# A nanobody interface with 3-oxoadipate enol-lactonase

The starting design was a nanobody modelled against 3-oxoadipate enol-lactonase from Pseudomonadota. Its CDR2 loop lay along a target helix and a neighbouring strand, while CDR1 and CDR3 met a charged patch nearby. All structures and binding outcomes were computed, and none was tested experimentally.

Target sequence: MPYLDHAGARLFYTVDGPDGASAIVFSNSLGADHTMWQPQADALAGEYRVVRYDTRGHGRSTFDGKPFDIDTLGRDVLAVLDALEIDTAAFCGLSMGGSTGQWLGIHAPERFSHIVLANTAAKIGGTDGWNTRIATVLRDGMGVMVEPSVQRWFTSGFVARENAAIAPLREVLAALDPQGYAANCAAVRDADFRTTASSITVPVLVIAGSDDPSTTAAEGRALADAIPNARYLELPAAHISSFEQPARFTQALREFLR

Starting nanobody sequence: QVQLQESGGGLVQAGGSLTLSCAVSGLISSIRAMGWFRQAPGKEREFVAAIYAISGYTYYTDSVKGRFTISRDNAKNTVFLQMNSLKPEDTAVYYCAAMLKGIKIRVKRPEAYSYWGQGTQVTVSS

The predicted pose of the binder on its target:
Amino acid sequence: MPYLDHAGARLFYTVDGPDGASAIVFSNSLGADHTMWQPQADALAGEYRVVRYDTRGHGRSTFDGKPFDIDTLGRDVLAVLDALEIDTAAFCGLSMGGSTGQWLGIHAPERFSHIVLANTAAKIGGTDGWNTRIATVLRDGMGVMVEPSVQRWFTSGFVARENAAIAPLREVLAALDPQGYAANCAAVRDADFRTTASSITVPVLVIAGSDDPSTTAAEGRALADAIPNARYLELPAAHISSFEQPARFTQALREFLR
Amino acid sequence: QVQLQESGGGLVQAGGSLTLSCAVSGLISSIRAMGWFRQAPGKEREFVAAIYAISGYTYYTDSVKGRFTISRDNAKNTVFLQMNSLKPEDTAVYYCAAMLKGIKIRVKRPEAYSYWGQGTQVTVSS
Repeated sequence: MPYLDHAGARLFYTVDGPDGASAIVFSNSLGADHTMWQPQADALAGEYRVVRYDTRGHGRSTFDGKPFDIDTLGRDVLAVLDALEIDTAAFCGLSMGGSTGQWLGIHAPERFSHIVLANTAAKIGGTDGWNTRIATVLRDGMGVMVEPSVQRWFTSGFVARENAAIAPLREVLAALDPQGYAANCAAVRDADFRTTASSITVPVLVIAGSDDPSTTAAEGRALADAIPNARYLELPAAHISSFEQPARFTQALREFLR
Repeated sequence: QVQLQESGGGLVQAGGSLTLSCAVSGLISSIRAMGWFRQAPGKEREFVAAIYAISGYTYYTDSVKGRFTISRDNAKNTVFLQMNSLKPEDTAVYYCAAMLKGIKIRVKRPEAYSYWGQGTQVTVSS
């Protein structure tokens, strides 16, 4: 079944690849859904059991309209694994999904063989910036967010060159429930792993985008330095490095999971 | 070293309700999931419901879906089974059980559970 009910949300998920293969779970960035991972799913489903889900209030996933925090986002991943009866998986999360991945490494390390933290930081952004974004989407809806988000997500050269490939990501963001977007903004705003990331003992790969304006390469380097068993990789990309540099991102996953 | 103590069983009329409790003590951090099983006279022990410790995700056997709710109170280290719309076929000894981290057996299988309570009798009269 492609849906599960958990903690006031109905979560959409997909599974690709052989049932007996090692599992990897992908967690989307704020403003995206499971489809941002299509390049990775296409490349990896011959070898891996690829699990993707839509974060609560994103894509096909709903929620009850009530506030939540990063603990809830982390427990949602575990609920997907529990519903699929997967004891141990690899995890890959980008941005908001990277905050979720840090939570998982701290609170449920035994469930993960590997954790990939892409285009993220131990603390993403500042309170005032997040509160402004929340107010904007609740007042104006998602349309005003589309082009500013694309400008942060991708380098200008990639946007110019791959505008047709990016169009579905614009559509996902434009169609997003503003209440769901805002609730997730608040969860990210309040997540802070700067003093607890050092407790993550699971093998970690941090992937940063050299041109990422939202979660800078310097912030990714600092995160990798804080985690005892972490490796660092920098890709020539902005914020959604998995979509901008899909071959390099996917190869890094294969090498890290080997 | 996990200890489980059930309570709340008893005699109830068909259509009635009961709440079972399972007090959990010992090495609680080692627990992956808590389960309720039941055994009617002459029958094998069967799965009723389970709840995962961290996610809170729940499973139910088909015959109790919509009627029974498993929950936990972390402050009291207690797991509950709320049983509504009880039927005579729900008559059984109900057992609380704990599944440890690292077990790679399905949560519905009794073999997944390392620790068991003593059981509490539920009798539903017609």

Residues are numbered sequentially along each chain, not by an antibody scheme. The binder's Ile54, Ser55 and Tyr57 covered the target helix from Arg75 to Ala83. Its Arg32 and Lys104 formed salt bridges with target Asp87, and its Arg106 with target Glu85. Each variant was compared with the reference, the best design up to that point.

## The helix face and the Asp87 loop

After the binder changes Ile54 to Asp, Ser55 to Gln and Lys104 to Tyr, the predicted affinity was much lower. No reliable pose emerged. The variant put a charge where Ile54 had touched target Leu78, enlarged the serine that hydrogen-bonded to target Asp82, and removed a charge partner of target Asp87. Any of these could have contributed.

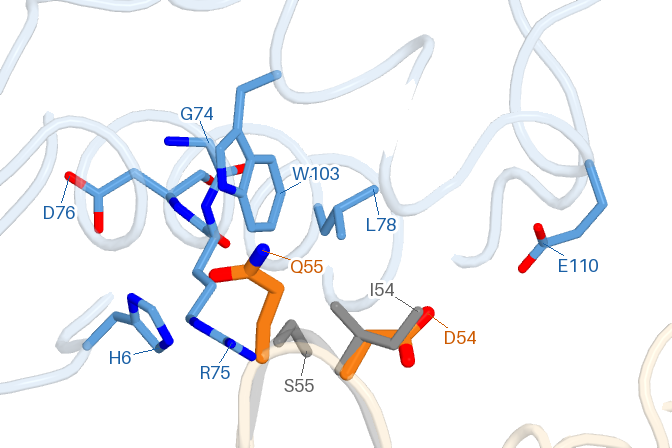
Ser55 to Gln and Ile54 to Asp, overlaid on the earlier pose near target His6, Arg75 and Leu78, with old side chains gray, new ones orange and target residues blue. Each close-up shows one of several predicted models, with close polar atoms joined by dashes; the text counts only contacts that most of the models share.

Upon changing Arg32 to Asn in CDR1, the complex was predicted to form far less readily. Arginine had paired with target Asp87 and rested against target Arg111 despite their like charges. The short, neutral asparagine could not supply that salt bridge, which may explain why the binder could not be placed with confidence.

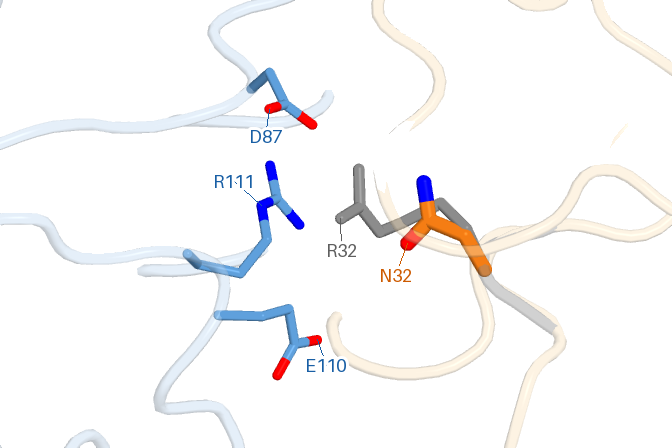
Arg32 to Asn, overlaid on the earlier pose beside target Asp87, Glu110 and Arg111.

Relative to the reference, Ser55 to Pro made the nanobody a much poorer predicted binder. Serine had sat against target Leu78 and Ala79, hydrogen-bonding to target Asp82 and, through its backbone, to target His6. Proline lacks both hydroxyl and amide hydrogen and restricts the backbone, plausible reasons why the pose became uncertain.

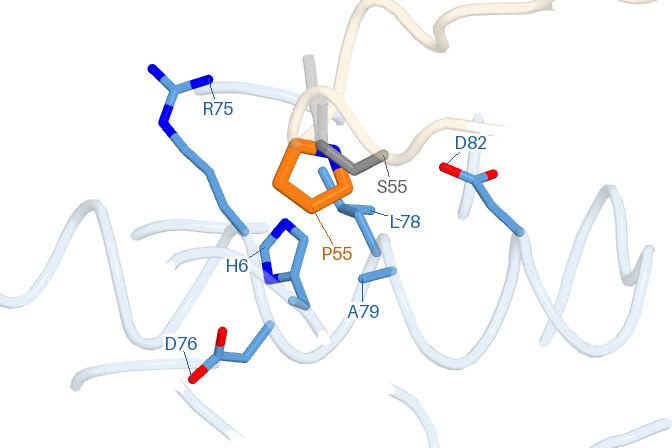
Ser55 to Pro, overlaid on the earlier pose near target His6, Leu78, Ala79 and Asp82.

In terms of predicted binding, Tyr52 to Arg, Tyr57 to Val and Lys104 to Gln together left the nanobody far inferior to the reference, without a dependable pose. Tyr52 had touched target Asp82, and Tyr57 had spanned target Leu4, Ala79, Asp82 and Ala83. Valine probably could not cover that surface, although its effect was not isolated.

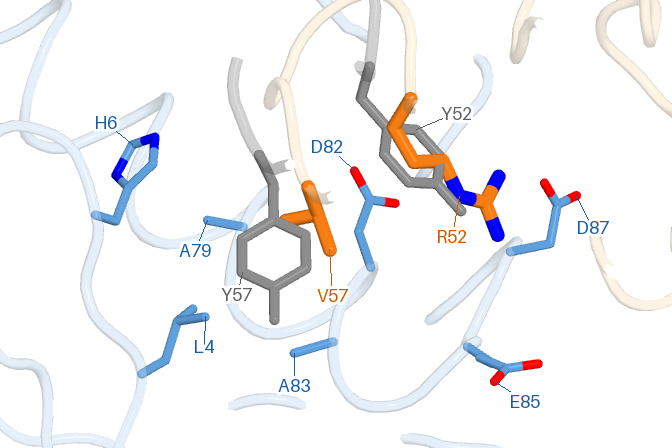
Tyr57 to Val and Tyr52 to Arg, with target Leu4, Ala79, Asp82 and Ala83.

For Lys104 to Gln alone, predicted binding was lower. Glutamine still touched target Asp87 but lost the salt bridge, suggesting that the charge mattered. The decline was smaller than in the preceding variant, so the tyrosine changes there had probably added to it.

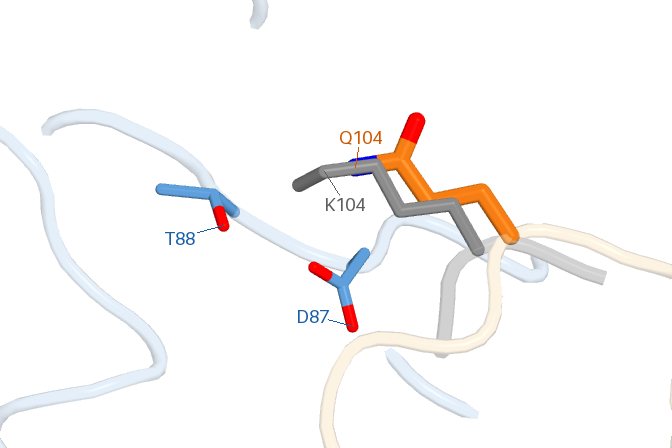
Lys104 to Gln, beside target Asp87 and Thr88.

After the binder changes Tyr52 to Leu, Ile54 to Val and Ile103 to Phe, the computed affinity fell sharply. Ile54 had contacted target Leu78 and made a backbone hydrogen bond to target Arg75, whereas Ile103 had only grazed target Asp87. With no trustworthy pose, lost contact in CDR2 could not be distinguished from added bulk in CDR3.

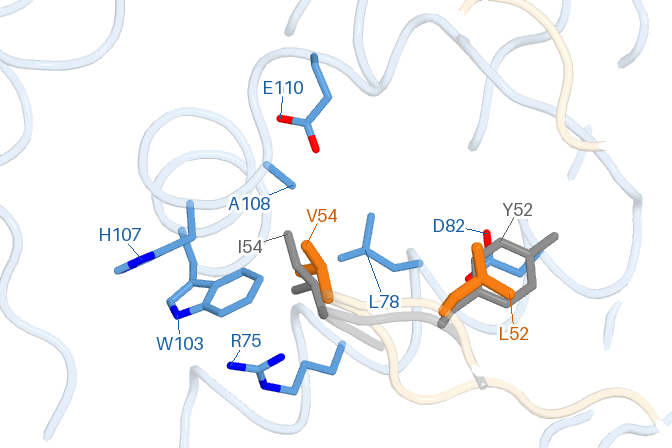
Ile54 to Val and Tyr52 to Leu, with target Arg75, Leu78 and Asp82.

Upon changing Arg32 to His, the complex was expected to form much less readily, and its geometry was unresolved. Histidine is shorter than arginine and mostly uncharged at neutral pH, so it was probably a poor partner for target Asp87.

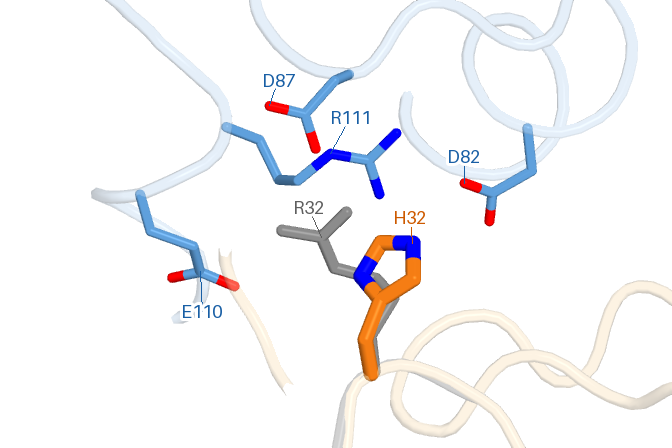
Arg32 to His, overlaid on the earlier pose near target Asp82, Asp87 and Arg111.

Relative to the reference, Arg32 to Phe, Met99 to Ala and Lys108 to Val gave a far poorer predicted binder. Phenylalanine kept the contact with target Arg111 but lost the bridge to target Asp87. Binder Tyr59 also lost its hydrogen bonds to the backbone of target Asp82 and Ala83 and its contact with target Glu85. Neither position 99 nor 108 touched the target steadily, before or after, making position 32 the likeliest cause.

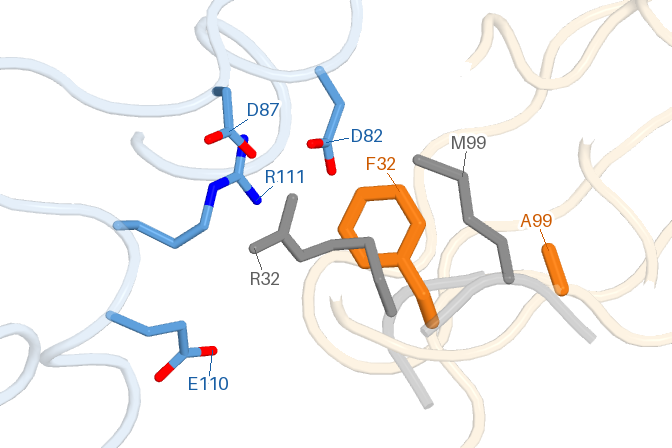
Arg32 to Phe and Met99 to Ala, with target Asp82, Asp87 and Arg111.

## CDR3 and its surroundings

In terms of predicted binding, Lys108 to Ala in CDR3 made the nanobody superior to the reference. Neither side chain had a lasting contact with the target, and binder Tyr59 lost the same interactions as in the preceding variant, so the contacts did not explain the gain. This variant became the reference.

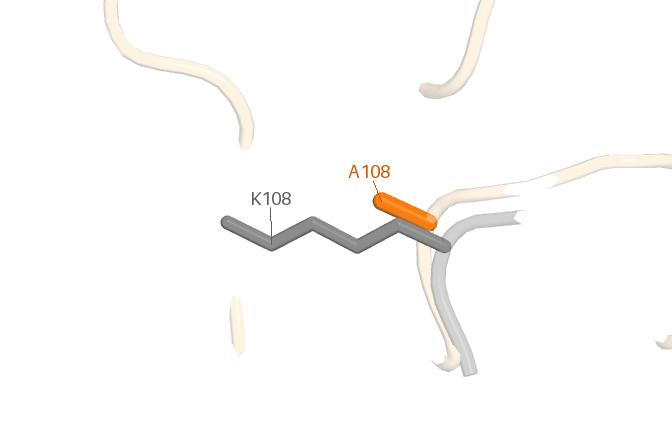
Lys108 to Ala, with no target residue close enough to be drawn.

For Lys104 to Asn, modelled binding was much lower. Like glutamine, asparagine touched target Asp87 without a salt bridge. A bridge between binder Lys101 and target Glu110, present in this reference, also disappeared, which may have deepened the loss.

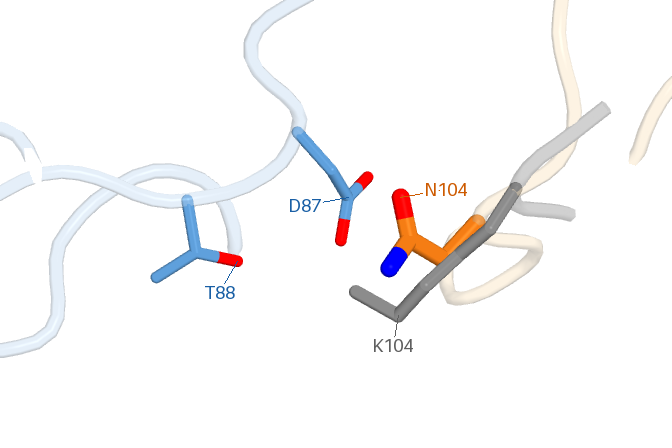
Lys104 to Asn, beside target Asp87 and Thr88.

After Lys101 was changed to Leu, the predicted affinity was lower. Leucine stayed against target Glu110 but could not form the salt bridge, and apparently gained too little in exchange. Binder Arg32 meanwhile traded its contact with target Arg111 for closer contact with target Asp87.

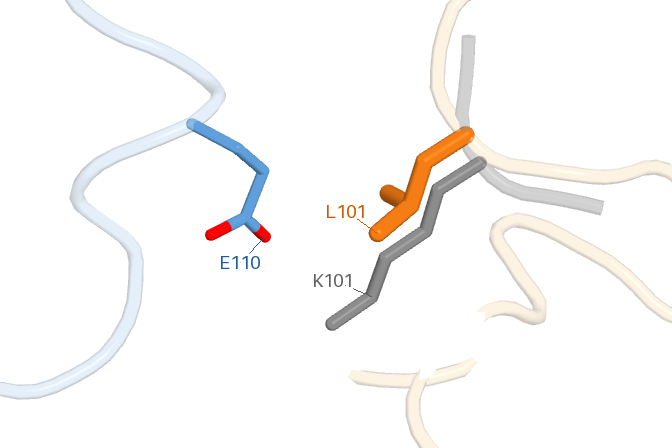
Lys101 to Leu, beside target Glu110.

Upon changing Tyr52 to Gly, Met99 to Lys and Ile105 to Gly, the complex was predicted to form more readily. Gly52 only brushed target Asp82, and Lys99 and Gly105 came into marginal contact with target Asp87. Binder Arg32 switched its salt bridge from Asp87 to Asp82, perhaps using space the tyrosine had vacated, and binder Tyr59 regained its hydrogen bond to the Asp82 backbone. Binder Ser55 lost contact with target Ala79, and Lys101 lost its bridge to target Glu110. No single change could be credited, and all three were carried forward.

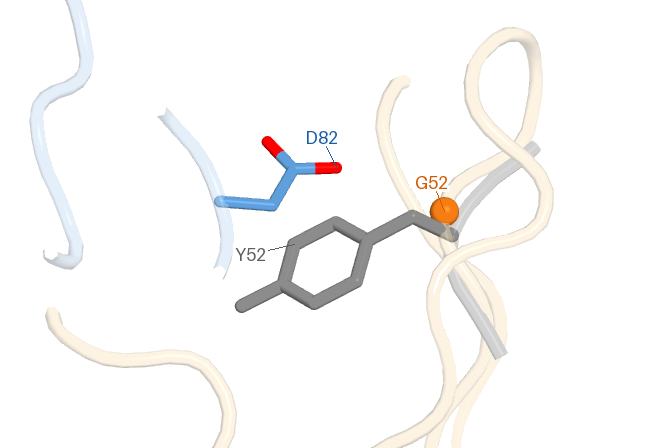
Tyr52 to Gly, beside target Asp82.

Relative to this new reference, Arg32 to Lys, Lys99 to Ala and Ile103 to Val produced a much weaker predicted binder. Lys32 merely skimmed target Asp87 and made no bridge to target Asp82, while Ala99 and Val103 lost their predecessors' faint contacts with Asp87. The binder's hold on both aspartates thus appeared to loosen.

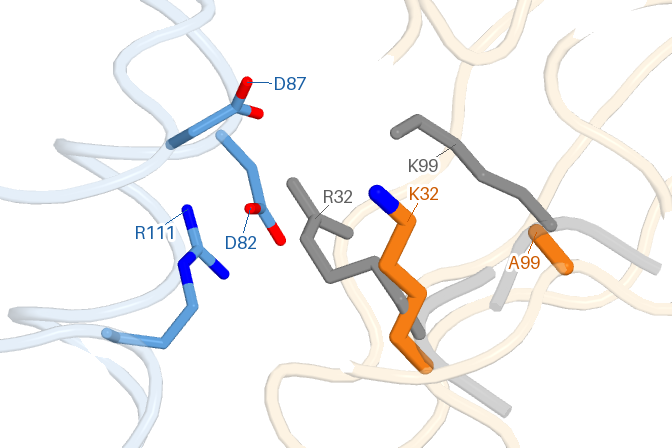
Arg32 to Lys and Lys99 to Ala, with target Asp82, Asp87 and Arg111.

In terms of computed binding, Lys101 to Leu, now made in the Gly52, Lys99 and Gly105 background, placed the nanobody above the reference. This time the lysine had no salt bridge to give up, which probably explained the reversal. Leucine lay against target Asp87, Glu110 and Arg111. Binder Arg32 lost its direct contact with Arg111, bridged both Asp82 and Asp87, and hydrogen-bonded to the Asp82 backbone. The change was kept.

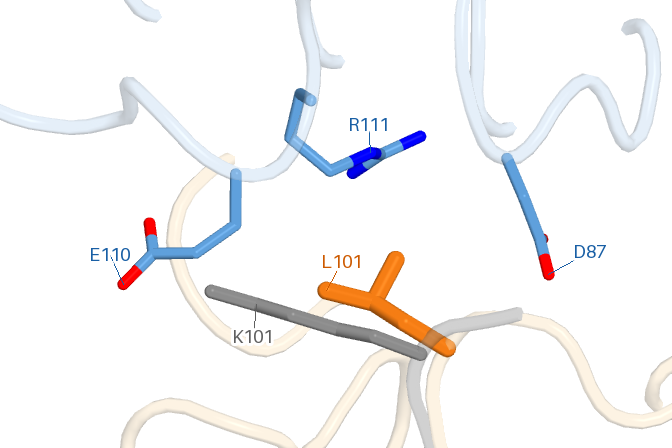
Lys101 to Leu, with the old binder overlaid on the new pose near target Asp87, Glu110 and Arg111.

## CDR1 and CDR2 around Leu78 and Asp82

For Ile54 to Met, predicted binding was lower. Methionine retained the backbone hydrogen bond to target Arg75 and the contact with target Leu78, but reached target Trp103 and His107 instead of Ala108. The branched, less flexible isoleucine may have fitted this hydrophobic patch better.

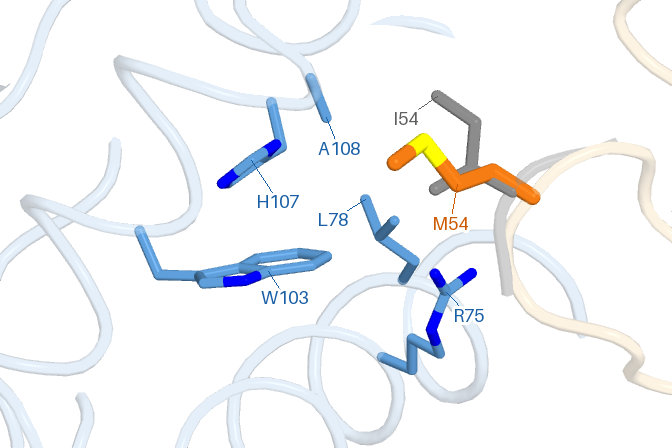
Ile54 to Met, among target Arg75, Leu78, Trp103, His107 and Ala108.

After Arg32 alone was changed to Lys, the expected affinity dropped. Lysine bridged target Asp87 but lost its hold on target Asp82. Binder Leu101 also parted from target Asp87 and Arg111, and binder Gly102 lost its backbone hydrogen bond to Asp87. Charge alone seemed insufficient, presumably because arginine's broad guanidinium group can engage both carboxylates at once.

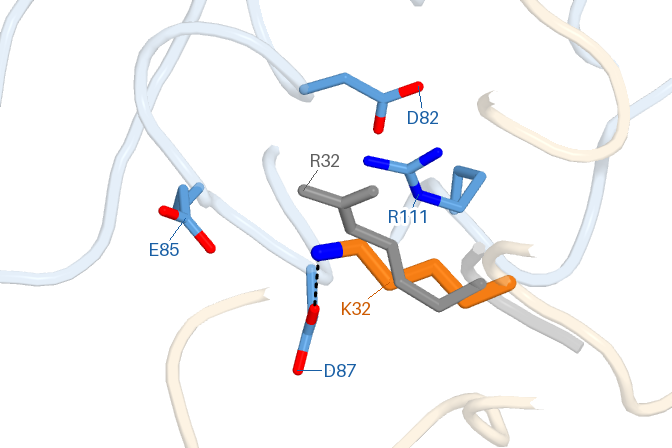
Arg32 to Lys, with target Asp82, Asp87 and Arg111.

Upon changing Gly56 to His, Tyr59 to Arg and Lys99 to His, the complex was predicted to form far less readily. Gly56 had lain just within reach of target His6, Tyr59 had hydrogen-bonded to the backbone of target Asp82, and Lys99 had lightly touched target Asp87. Crowding at position 56 was one possible cause, but no credible pose remained to show it.

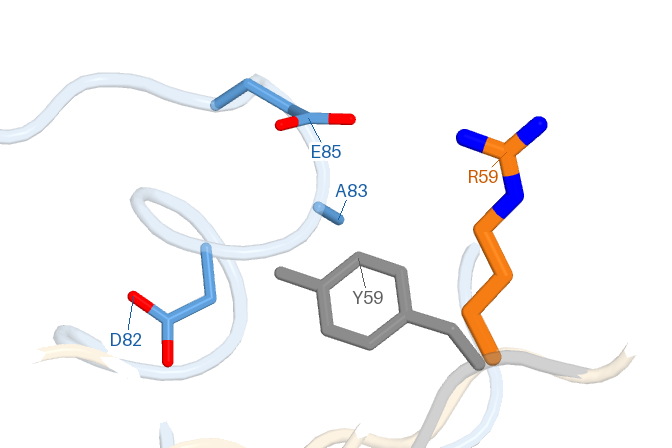
Tyr59 to Arg, overlaid on the earlier pose near target Asp82, Ala83 and Glu85.

## The interface as a whole

The best design carried Tyr52 to Gly, Met99 to Lys, Lys101 to Leu, Ile105 to Gly and Lys108 to Ala. It was predicted to bind far better than the starting nanobody, with a confidently modelled interface.

Final nanobody sequence: QVQLQESGGGLVQAGGSLTLSCAVSGLISSIRAMGWFRQAPGKEREFVAAIGAISGYTYYTDSVKGRFTISRDNAKNTVFLQMNSLKPEDTAVYYCAAKLLGIKGRVARPEAYSYWGQGTQVTVSS

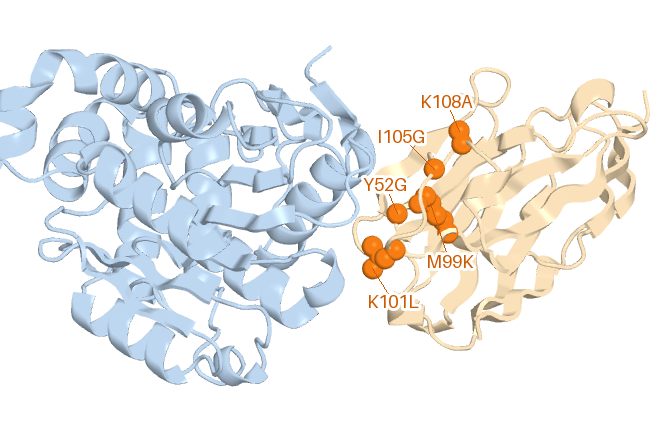
The final complex, with the target pale blue, the binder pale orange and side chains that differ from the start as orange spheres.

On the acidic side of the site, the predictions favored arginine at binder position 32, bridging target Asp82 and Asp87. Lys104 was preferred to neutral amides, although it was not among the final design's main contacts. Leucine suited position 101 only in the background where lysine no longer bridged target Glu110. Binder Gly102, Arg106 and Val107 also held target Asp87 and Glu85, but were never varied.

Along the helix, the predictions favored a branched hydrophobic Ile54 against target Leu78 and a small, hydrogen-bonding Ser55 beside target Asp82. The aromatic Tyr57 and Tyr59 completed this face, though each was replaced only alongside other changes, as was Tyr52, whose ring proved dispensable. The changes to avoid, by these predictions, were replacing Arg32 even with lysine, neutralizing Lys104, and placing methionine at position 54 or proline at position 55.